The binder, a nanobody, covered a mixed surface on a DUF402 domain-containing protein from Paenibacillaceae: several strands, the loops around them and a helical stretch near the C-terminus, with aromatic side chains set among charged ones.

Target sequence: MNNDCEVNVISPILPGVGIGIFTLKNHIKNYYDILKYYTVDKLDPYCEDDRKYAFLRSPFQMVFCIADCVHVVFHTMNGKLIEVTVLNGYKGCFNNRIYVGMPLSKFIELEPEFFCDVAAGIECYKHPQIKGISINHDPYFKIVESISVYVEEMYDENLEQIRKFERGDW

Starting nanobody: EVQLVESGGGLVQPGGSLRLSCTASGMTSPLYLIGWYRQAPGNQRELAATITSTGLTFYADSVKGRFTISRDKNTVYLQMNSLKPEDTAVYYCHLLPFRFPAAGEKYWGQGTQVTVSS

Predicted structure:
């Protein structure tokens, strides 16, 4: 992408809202000037490395890998942005001090209300009051590996809310 | 540990029917979707059918009207009618857990062979 300067890597991480120009629930058509350069690959049965291009994570979830450190996920049925994840190389912070690559112990010290949630089969930290954010960690290196902001209605196991989101009624 | 147990494959004549099933066990969270992918020799794996926890379904154009996917909790069924030789493939069960973060949580069955031949 010869226009990487339009997608910055320093914007604040805003739970339930978005990161930079990527605003949750925005329609994919609002990002066409950026995304038209991406080639969407077919589903890979072995879940290959997704850091370099676009792919379908499932029939309903399309992932774009932008600037090597920003993953954005659109729901294919309604075209809405449901997740923004920032990974190694991202410089922006949550709460002015929580960043990708920081020691997990420092994160826990600074944000003691976050709790470990293992119910998804992936260990992550969530907040009881601050919704739509996940602090994802590397259990072997004890670091914050990535930070996600997301549409909580898609992931809170409330089937009625999921149906509303899938229909576009949120 | 999550395990997928597939069954129902086999040899069938053109025009025949088969019913595949897949049961997921060892789940740490509810499943969002379960589906079937297939791979013929020399081809890429492609989606055949999938169903979500809310009942939303998706079918590949090549199987619409002939295949029906259904779900009972953590078991998914694929009823395959009017089978054609081009349906010959290994069929893989695939699931995606309901919980965030879902990235990196992709589980595949070992596959079951479906052969449509006279």
């Amino acid at each position: 992408m010869n226009n990487d300067c339009e997608v910055n890597v320093i914007s604040p991480i805003l739970p339930g809202v978005g990161i930079g120009i990527f605003t949750l629930k925005n329609h994919i058509k609002n990002y066409y000037d950026i995304l038209k350069y991406y080639t969407v690959d077919k589903l890979d049965p072995y879940c290959e490395d997704d850091r370099k291009y676009a792919f379908l994570r499932s029939p309903f979830q399309m992932v774009f890998c932008i600037a090597d450190c920003v993953h954005v996920v659109f729901h294919t049925m309604n075209g809405k942005l449901i997740e923004v994840t920032v990974l190694n190389g991202y410089k922006g912070c949550f709460n002015n001090r929580i960043y990708v690559g920081m020691p997990l112990s420092k994160f826990i010290e600074l944000e003691p209300e976050f709790f470990c949630d293992v119910a998804a089969g992936i260990e992550c930290y969530k907040h009881p009051q601050i919704k739509g954010i996940s602090i994802n960690h590397d259990p072997y290196f004890k670091i914050v590996e990535s930070i996600s902001v997301y549409v909580e209605e898609m992931y809170d196991e409330n089937l009625e809310q999921i149906r509303k989101f899938e229909r576009g009624d949120w | 540990e999550v395990q997928l147990v597939e069954s129902g494959g086999g040899l069938v004549q053109p025009g025949g029917s088969l019913r595949l099933s897949c049961t997921a066990s060892g789940m740490t969270s509810p499943l969002y979707l379960i589906g079937w992918y297939r791979q013929a020799p020399g081809n890429q794996r492609e989606l055949a059918a999938t169903i979500t926890s809310t009942g939303l379904t998706f079918y590949a154009d090549s199987v619409k009207g002939r295949f029906t996917i259904s779900r009972d909790k953590n078991t998914v069924y694929l009823q395959m009618n009017s089978l054609k030789p081009e349906d010959t493939a290994v069929y893989y069960c695939h699931l995606l857990p309901f919980r965030f973060p879902a990235a990196g949580e992709k589980y595949w069955g070992q596959g079951t062979q479906v052969t449509v031949s006279s």

All structures and outcomes here were inferred from computer predictions, and none was measured. Numbering runs sequentially along each chain, without an antibody numbering scheme. Each trial modified the nanobody in the best design so far, and only improvements were carried forward.

## Trial 1: positions 54, 101 and 106

With p.Thr54Asp + p.Pro101Gln + p.Lys106Leu, predicted binding was worse than that of the starting design. In CDR2, Thr54 had rested against target Ile162 and Arg163 and hydrogen-bonded to Glu166. In CDR3, Pro101 had met target Ile122 and Cys124, while Lys106 had no regular partner. The variant could not be placed reliably. An aspartate near target Glu166 may have been repelled, but no substitution was tested alone.

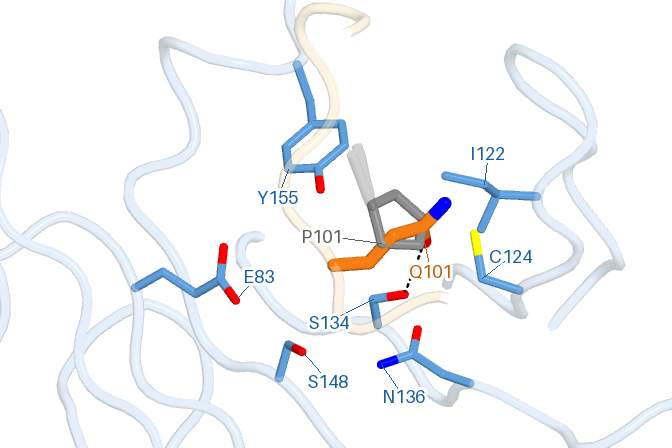
Position 101 in p.Pro101Gln, near target Ile122 and Cys124, with the old side chain gray, the new one orange and target residues blue. Only one of the repeated predictions is pictured each time, with dashes for its possible hydrogen bonds; the text follows the consensus of the predictions, so the two can differ.

## Trial 2: position 56

Swapping in p.Leu56Arg gave a weaker predicted binder. This CDR2 leucine had lain against target Phe60 and Met77, and the arginine variant had no dependable binding mode. A charge probably suited that greasy patch poorly.

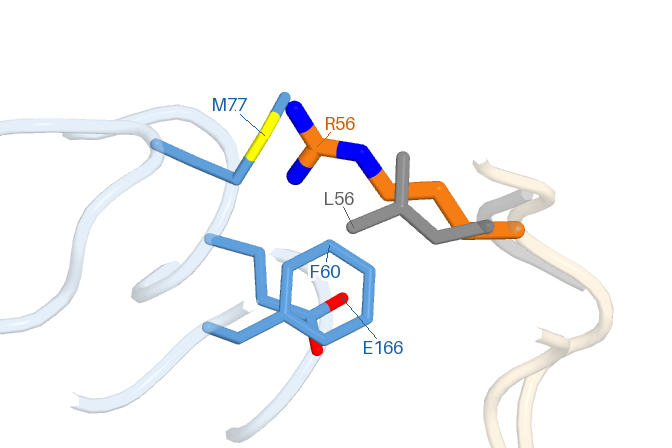
The p.Leu56Arg variant laid onto the earlier pose, with target Phe60, Met77 and Glu166.

## Trial 3: position 28

The substitution p.Thr28Arg was expected to weaken binding. Thr28, in CDR1, had only grazed target Ala120, yet with arginine the complex became uncertain. So small a contact did not explain the loss.

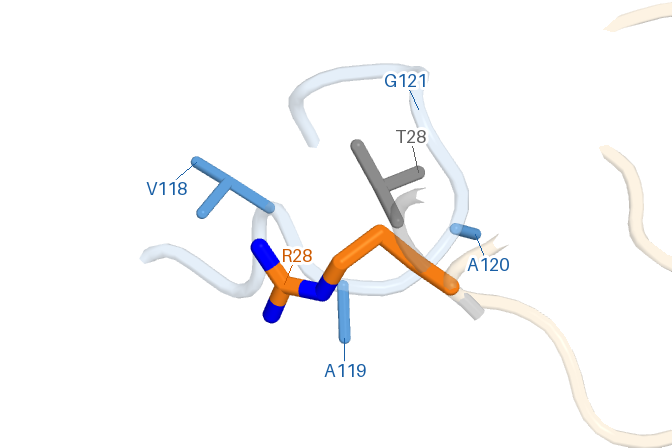
The p.Thr28Arg variant laid onto the earlier pose, beside target Val118 to Gly121.

## Trial 4: position 52

Predicted binding for p.Thr52Tyr fell below that of the starting design. Thr52, in CDR2, had sat against target Phe60, and the variant found no convincing placement. The tyrosine ring may have been too large for the space.

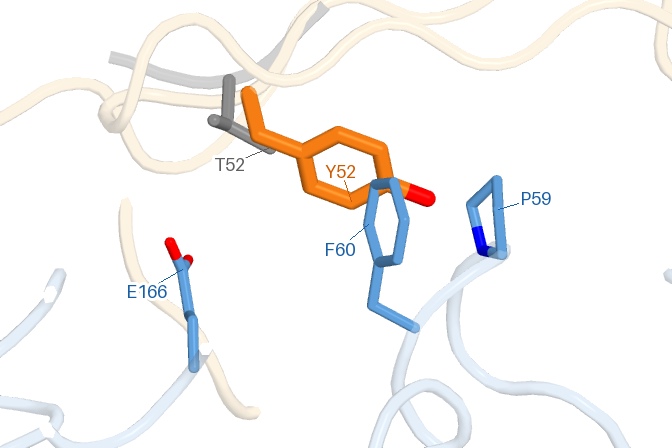
The p.Thr52Tyr variant laid onto the earlier pose, with target Pro59, Phe60 and Glu166.

## Trial 5: position 30

Introducing p.Pro30Val made a much stronger predicted binder, and it was kept. Both residues touched target Glu157, but the nanobody shifted. Its Ser29 gained a hydrogen bond to Glu157 and its Leu31 settled against target Tyr155 and Glu157, while its Phe98 left target Ile162. Proline restricts the backbone and lacks an amide hydrogen, so removing it plausibly let CDR1 fit this edge better.

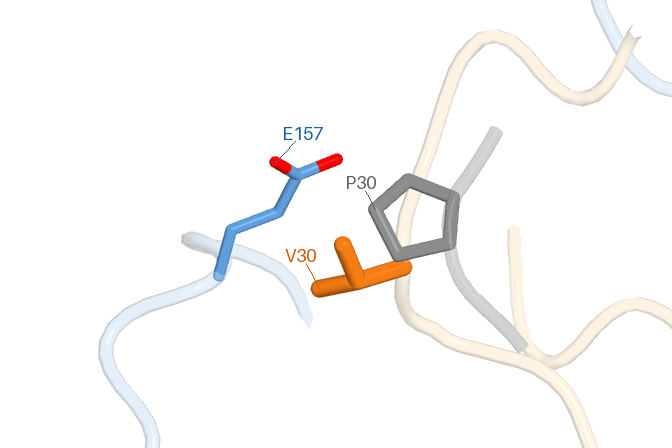
The p.Pro30Val substitution beside target Glu157.

## Trial 6: position 53

The substitution p.Ser53Ala was expected to improve binding and was carried forward. Serine and alanine alike only brushed target Leu159 and Arg163 from CDR2. Elsewhere, binder Ala102 gained contact with target Arg57, and binder Lys106 lost contact with target Cys47. The local contacts left the improvement unexplained.

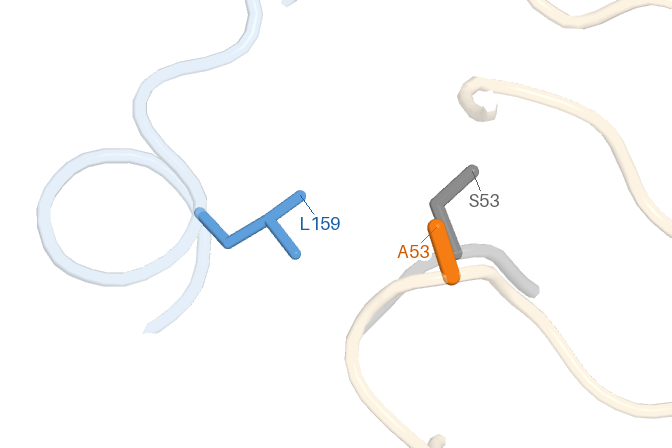
The p.Ser53Ala substitution near target Leu159.

## Trial 7: position 98

With p.Phe98Leu, predicted binding roughly equalled that of the best design so far, so Phe98 stayed. Its ring had reached from CDR3 to target Gln61, Met154 and Tyr155. Leucine instead met target Phe60 and made a backbone hydrogen bond to Gln61. Binder Thr52 gained a hydrogen bond to target Glu166, while binder Leu47 and Thr50 left target Pro59. The gains and losses apparently cancelled.

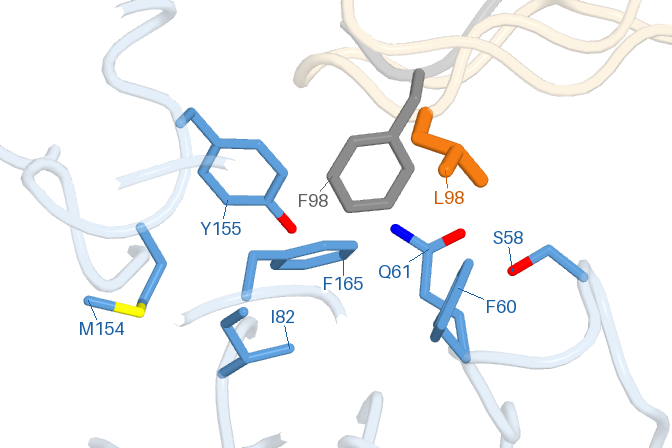
The p.Phe98Leu substitution among target Phe60, Gln61, Met154 and Tyr155.

## Trial 8: position 50

Swapping in p.Thr50Leu produced a weaker predicted binder. Leucine kept this CDR2 position against target Pro59, but the nanobody moved, and its Leu33, Leu47 and Phe98 lost target Phe60, Pro59 and Gln61 respectively. The extra bulk probably pushed these neighbours away.

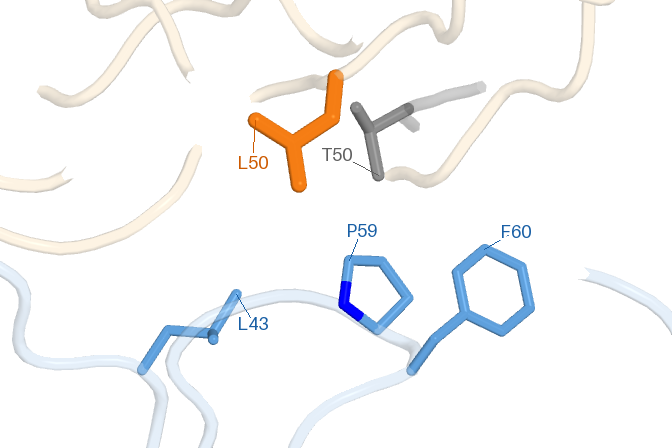
The p.Thr50Leu substitution with target Leu43, Pro59 and Phe60.

## Trial 9: position 50 again

The substitution p.Thr50Asp was expected to weaken binding greatly. Aspartate gave up threonine's contact with target Pro59, and the pose shifted, taking binder Leu31 off target Tyr155 and Glu157 and binder Leu33 off target Phe60. Together with the leucine result, this suggested a site for a compact, uncharged residue.

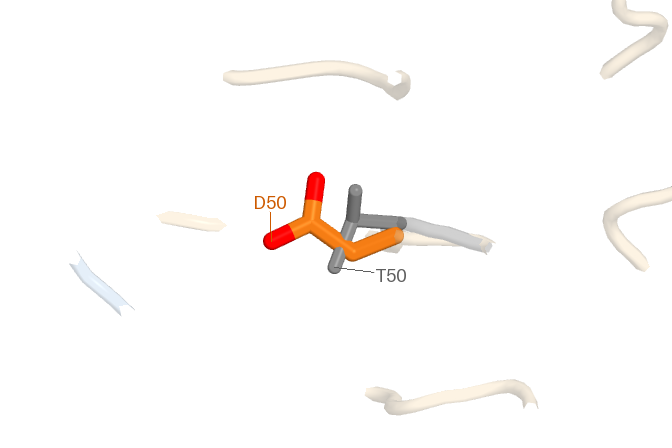
The p.Thr50Asp site with the old binder laid onto the new pose and no target residue close enough to draw.

## Trial 10: position 96

Predicted binding for p.Leu96Gln surpassed that of the best design so far, and the glutamine was retained. Leu96, in CDR3, had scarcely reached target Arg57 and Ser58, whereas glutamine hydrogen-bonded to the Arg57 backbone. Giving that backbone a polar partner was the likely benefit, although contacts also changed elsewhere, with binder Arg99 gaining target Tyr155 and binder Pro101 losing target Asn136.

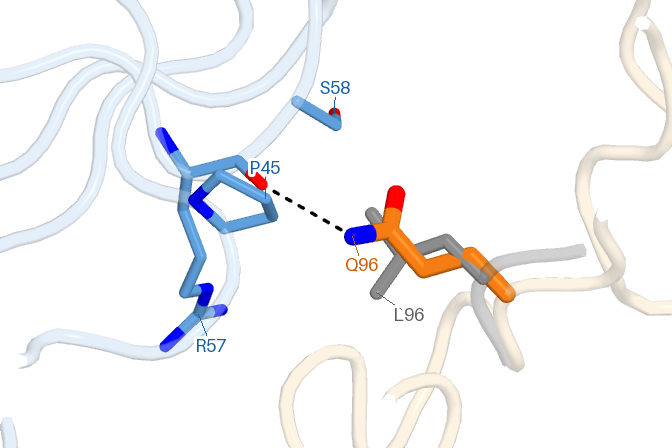
The p.Leu96Gln substitution near target Pro45, Arg57 and Ser58.

## Trial 11: position 97

Introducing p.Pro97Asp made a much weaker predicted binder. Pro97 had leaned on target Ala120, while aspartate found no lasting partner. Despite some new CDR2 contacts, the hydrogen bond from binder Ser29 to target Glu157 disappeared, as did contacts with target Pro59 and Met77. This proline may have held CDR3 in a useful shape.

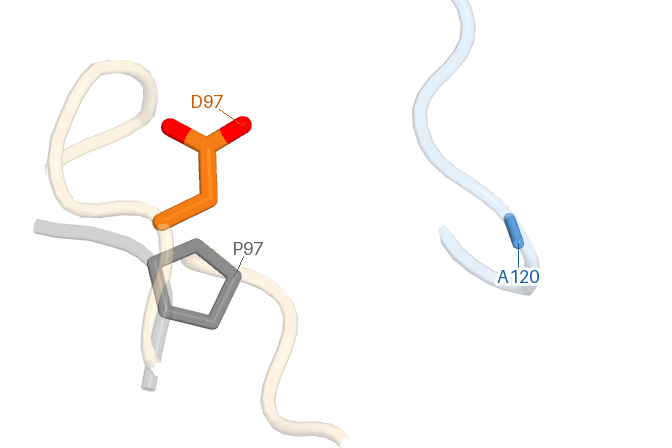
The p.Pro97Asp substitution beside target Ala120.

## Trial 12: position 33

The substitution p.Leu33Ile was expected to leave binding about as it was, and it was not adopted. Both CDR1 side chains lay against target Phe60, which seemed to accept either hydrophobic isomer.

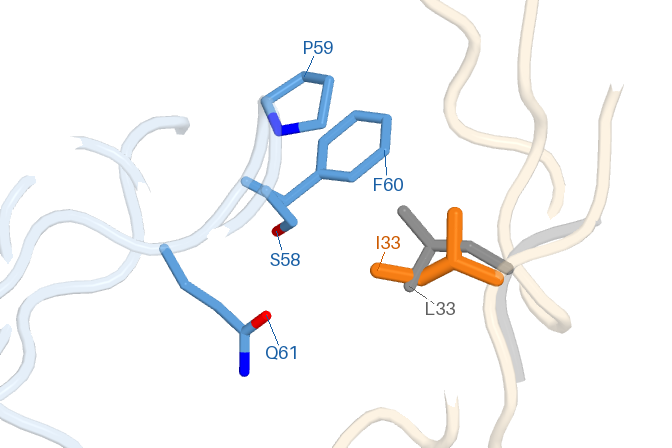
The p.Leu33Ile substitution alongside target Ser58 to Gln61.

## Trial 13: positions 33, 96 and 105

With p.Leu33Asp + p.Gln96Asn + p.Glu105Val, predicted binding was worse than that of the best design so far. Asp33 traded contact with target Phe60 for a hydrogen bond to Ser58, and Asn96 preserved the bond to the target Arg57 backbone. In CDR3, Val105 removed a like-charge pairing with target Glu48 but lost contact with Tyr46. Lost packing may have outweighed the polar gains, though the three effects could not be separated.

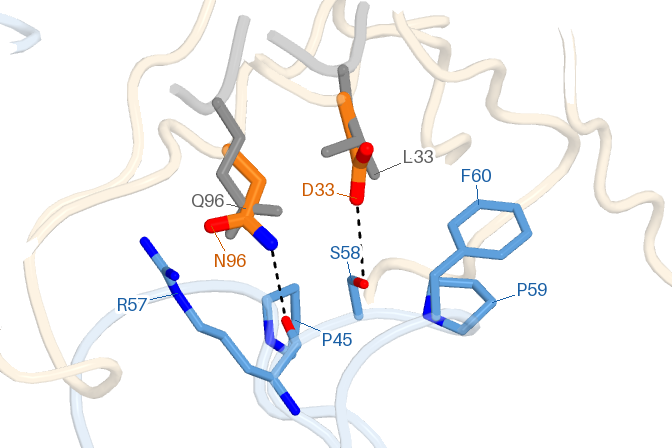
The p.Leu33Asp + p.Gln96Asn substitutions near target Arg57, Ser58 and Phe60.

## Trial 14: position 104

Swapping in p.Gly104Asn gave a weaker predicted binder. Gly104, in CDR3, had just skimmed target Tyr46. Asparagine made no consistent contact, and binder Trp108 also lost Tyr46. The loop perhaps needed glycine's backbone freedom.

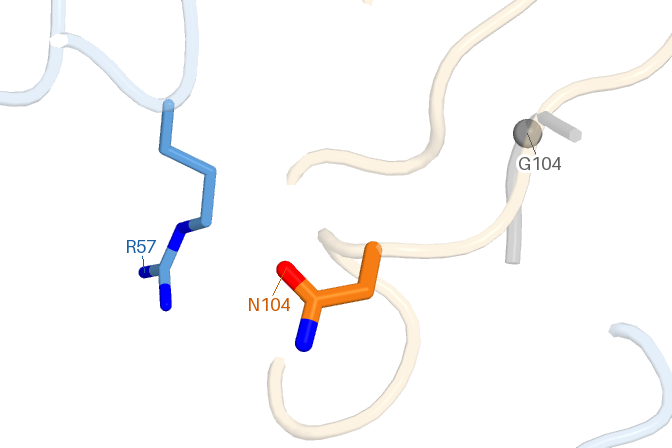
The p.Gly104Asn site near target Arg57, with the old binder laid onto the new pose.

## Trial 15: positions 30, 100 and 103

The combination p.Val30Leu + p.Phe100Ile + p.Ala103Lys was expected to improve binding, and all three were kept. Leu30 retained the backbone hydrogen bond that Val30 had been making to target Glu157. In CDR3, Phe100 had by then been lying on target Ala119, Ile122 and Cys124. Ile100 instead met target Glu83, Tyr150 and Tyr155, with a backbone hydrogen bond to Lys126, much as Phe100 had in the starting design. Lys103 lost alanine's contact with target Ile122 and gained no steady replacement. The reseating of position 100 may have helped, but no single substitution could be credited.

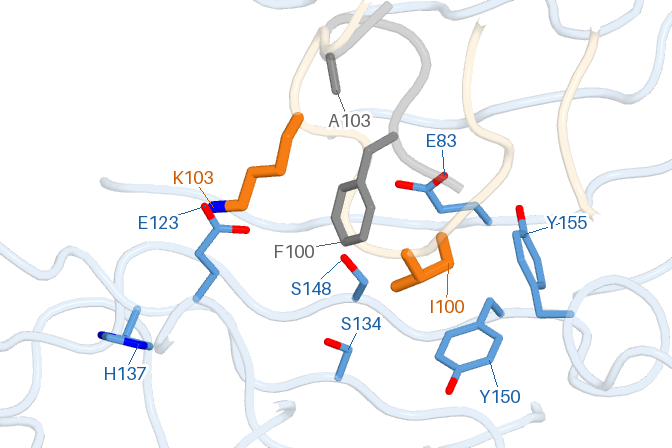
The p.Phe100Ile + p.Ala103Lys substitutions with target Glu83, Tyr150 and Tyr155, the old binder laid onto the new pose.

## Trial 16: positions 52, 58 and 98

Predicted binding for p.Thr52Arg + p.Phe58Gln + p.Phe98Gly fell far below that of the best design so far. In CDR2, Thr52 had touched target Phe60 and Phe58 had covered target Pro59, while binder Phe98 had nestled among target Gln61, Ile82, Met154 and Tyr155. No credible complex emerged. Disturbing three packing sites at once was the probable cause, with each one's share unknown.

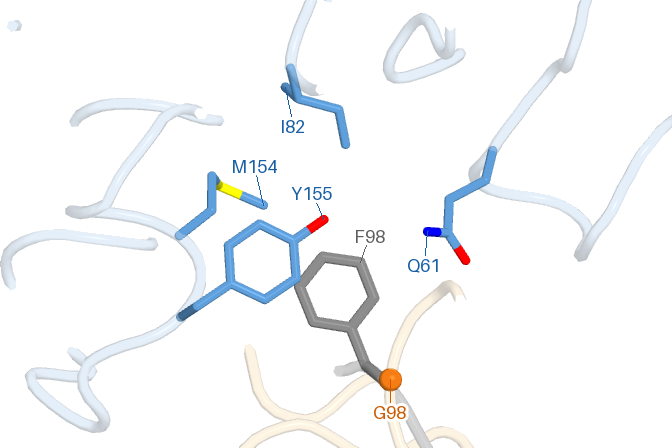
The p.Phe98Gly site laid onto the earlier pose, with target Gln61, Ile82, Met154 and Tyr155.

## The overall best design

The best design came from trial 15 and carried p.Pro30Leu + p.Ser53Ala + p.Leu96Gln + p.Phe100Ile + p.Ala103Lys. Its interface was modelled with confidence, and its predicted binding was far better than at the start.

Final nanobody: EVQLVESGGGLVQPGGSLRLSCTASGMTSLLYLIGWYRQAPGNQRELAATITATGLTFYADSVKGRFTISRDKNTVYLQMNSLKPEDTAVYYCHLQPFRIPAKGEKYWGQGTQVTVSS

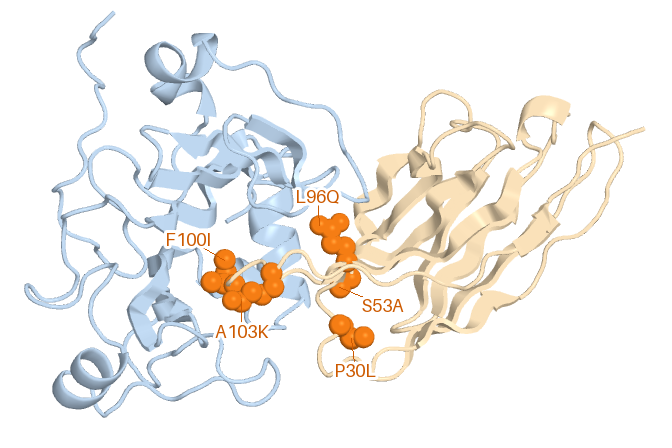
The whole final complex, with the target pale blue, the binder pale orange and side chains that differ from the start as orange spheres.

## What this target wants from a binder

The predictions favored uncharged packing around target Pro59 and Phe60: leucine or isoleucine at binder position 33, compact threonines at 50 and 52, and Leu47, Leu56 and Phe58 around them. They also favored hydrophobic side chains at binder positions 31, 98 and 100 around target Tyr155, with leucine an acceptable alternative at 98.

The favored polar contacts joined binder Ser29 and the backbone at 30 to target Glu157, binder Thr54 to target Glu166, and binder Gln96 to the target Arg57 backbone. Valine or leucine at 30, alanine at 53, proline at 97 and glycine at 104 accompanied the better predictions.

The predictions argued against proline at binder position 30, extra bulk at 50 or 52, arginine at 28 or 56, and aspartate at 50 or 97.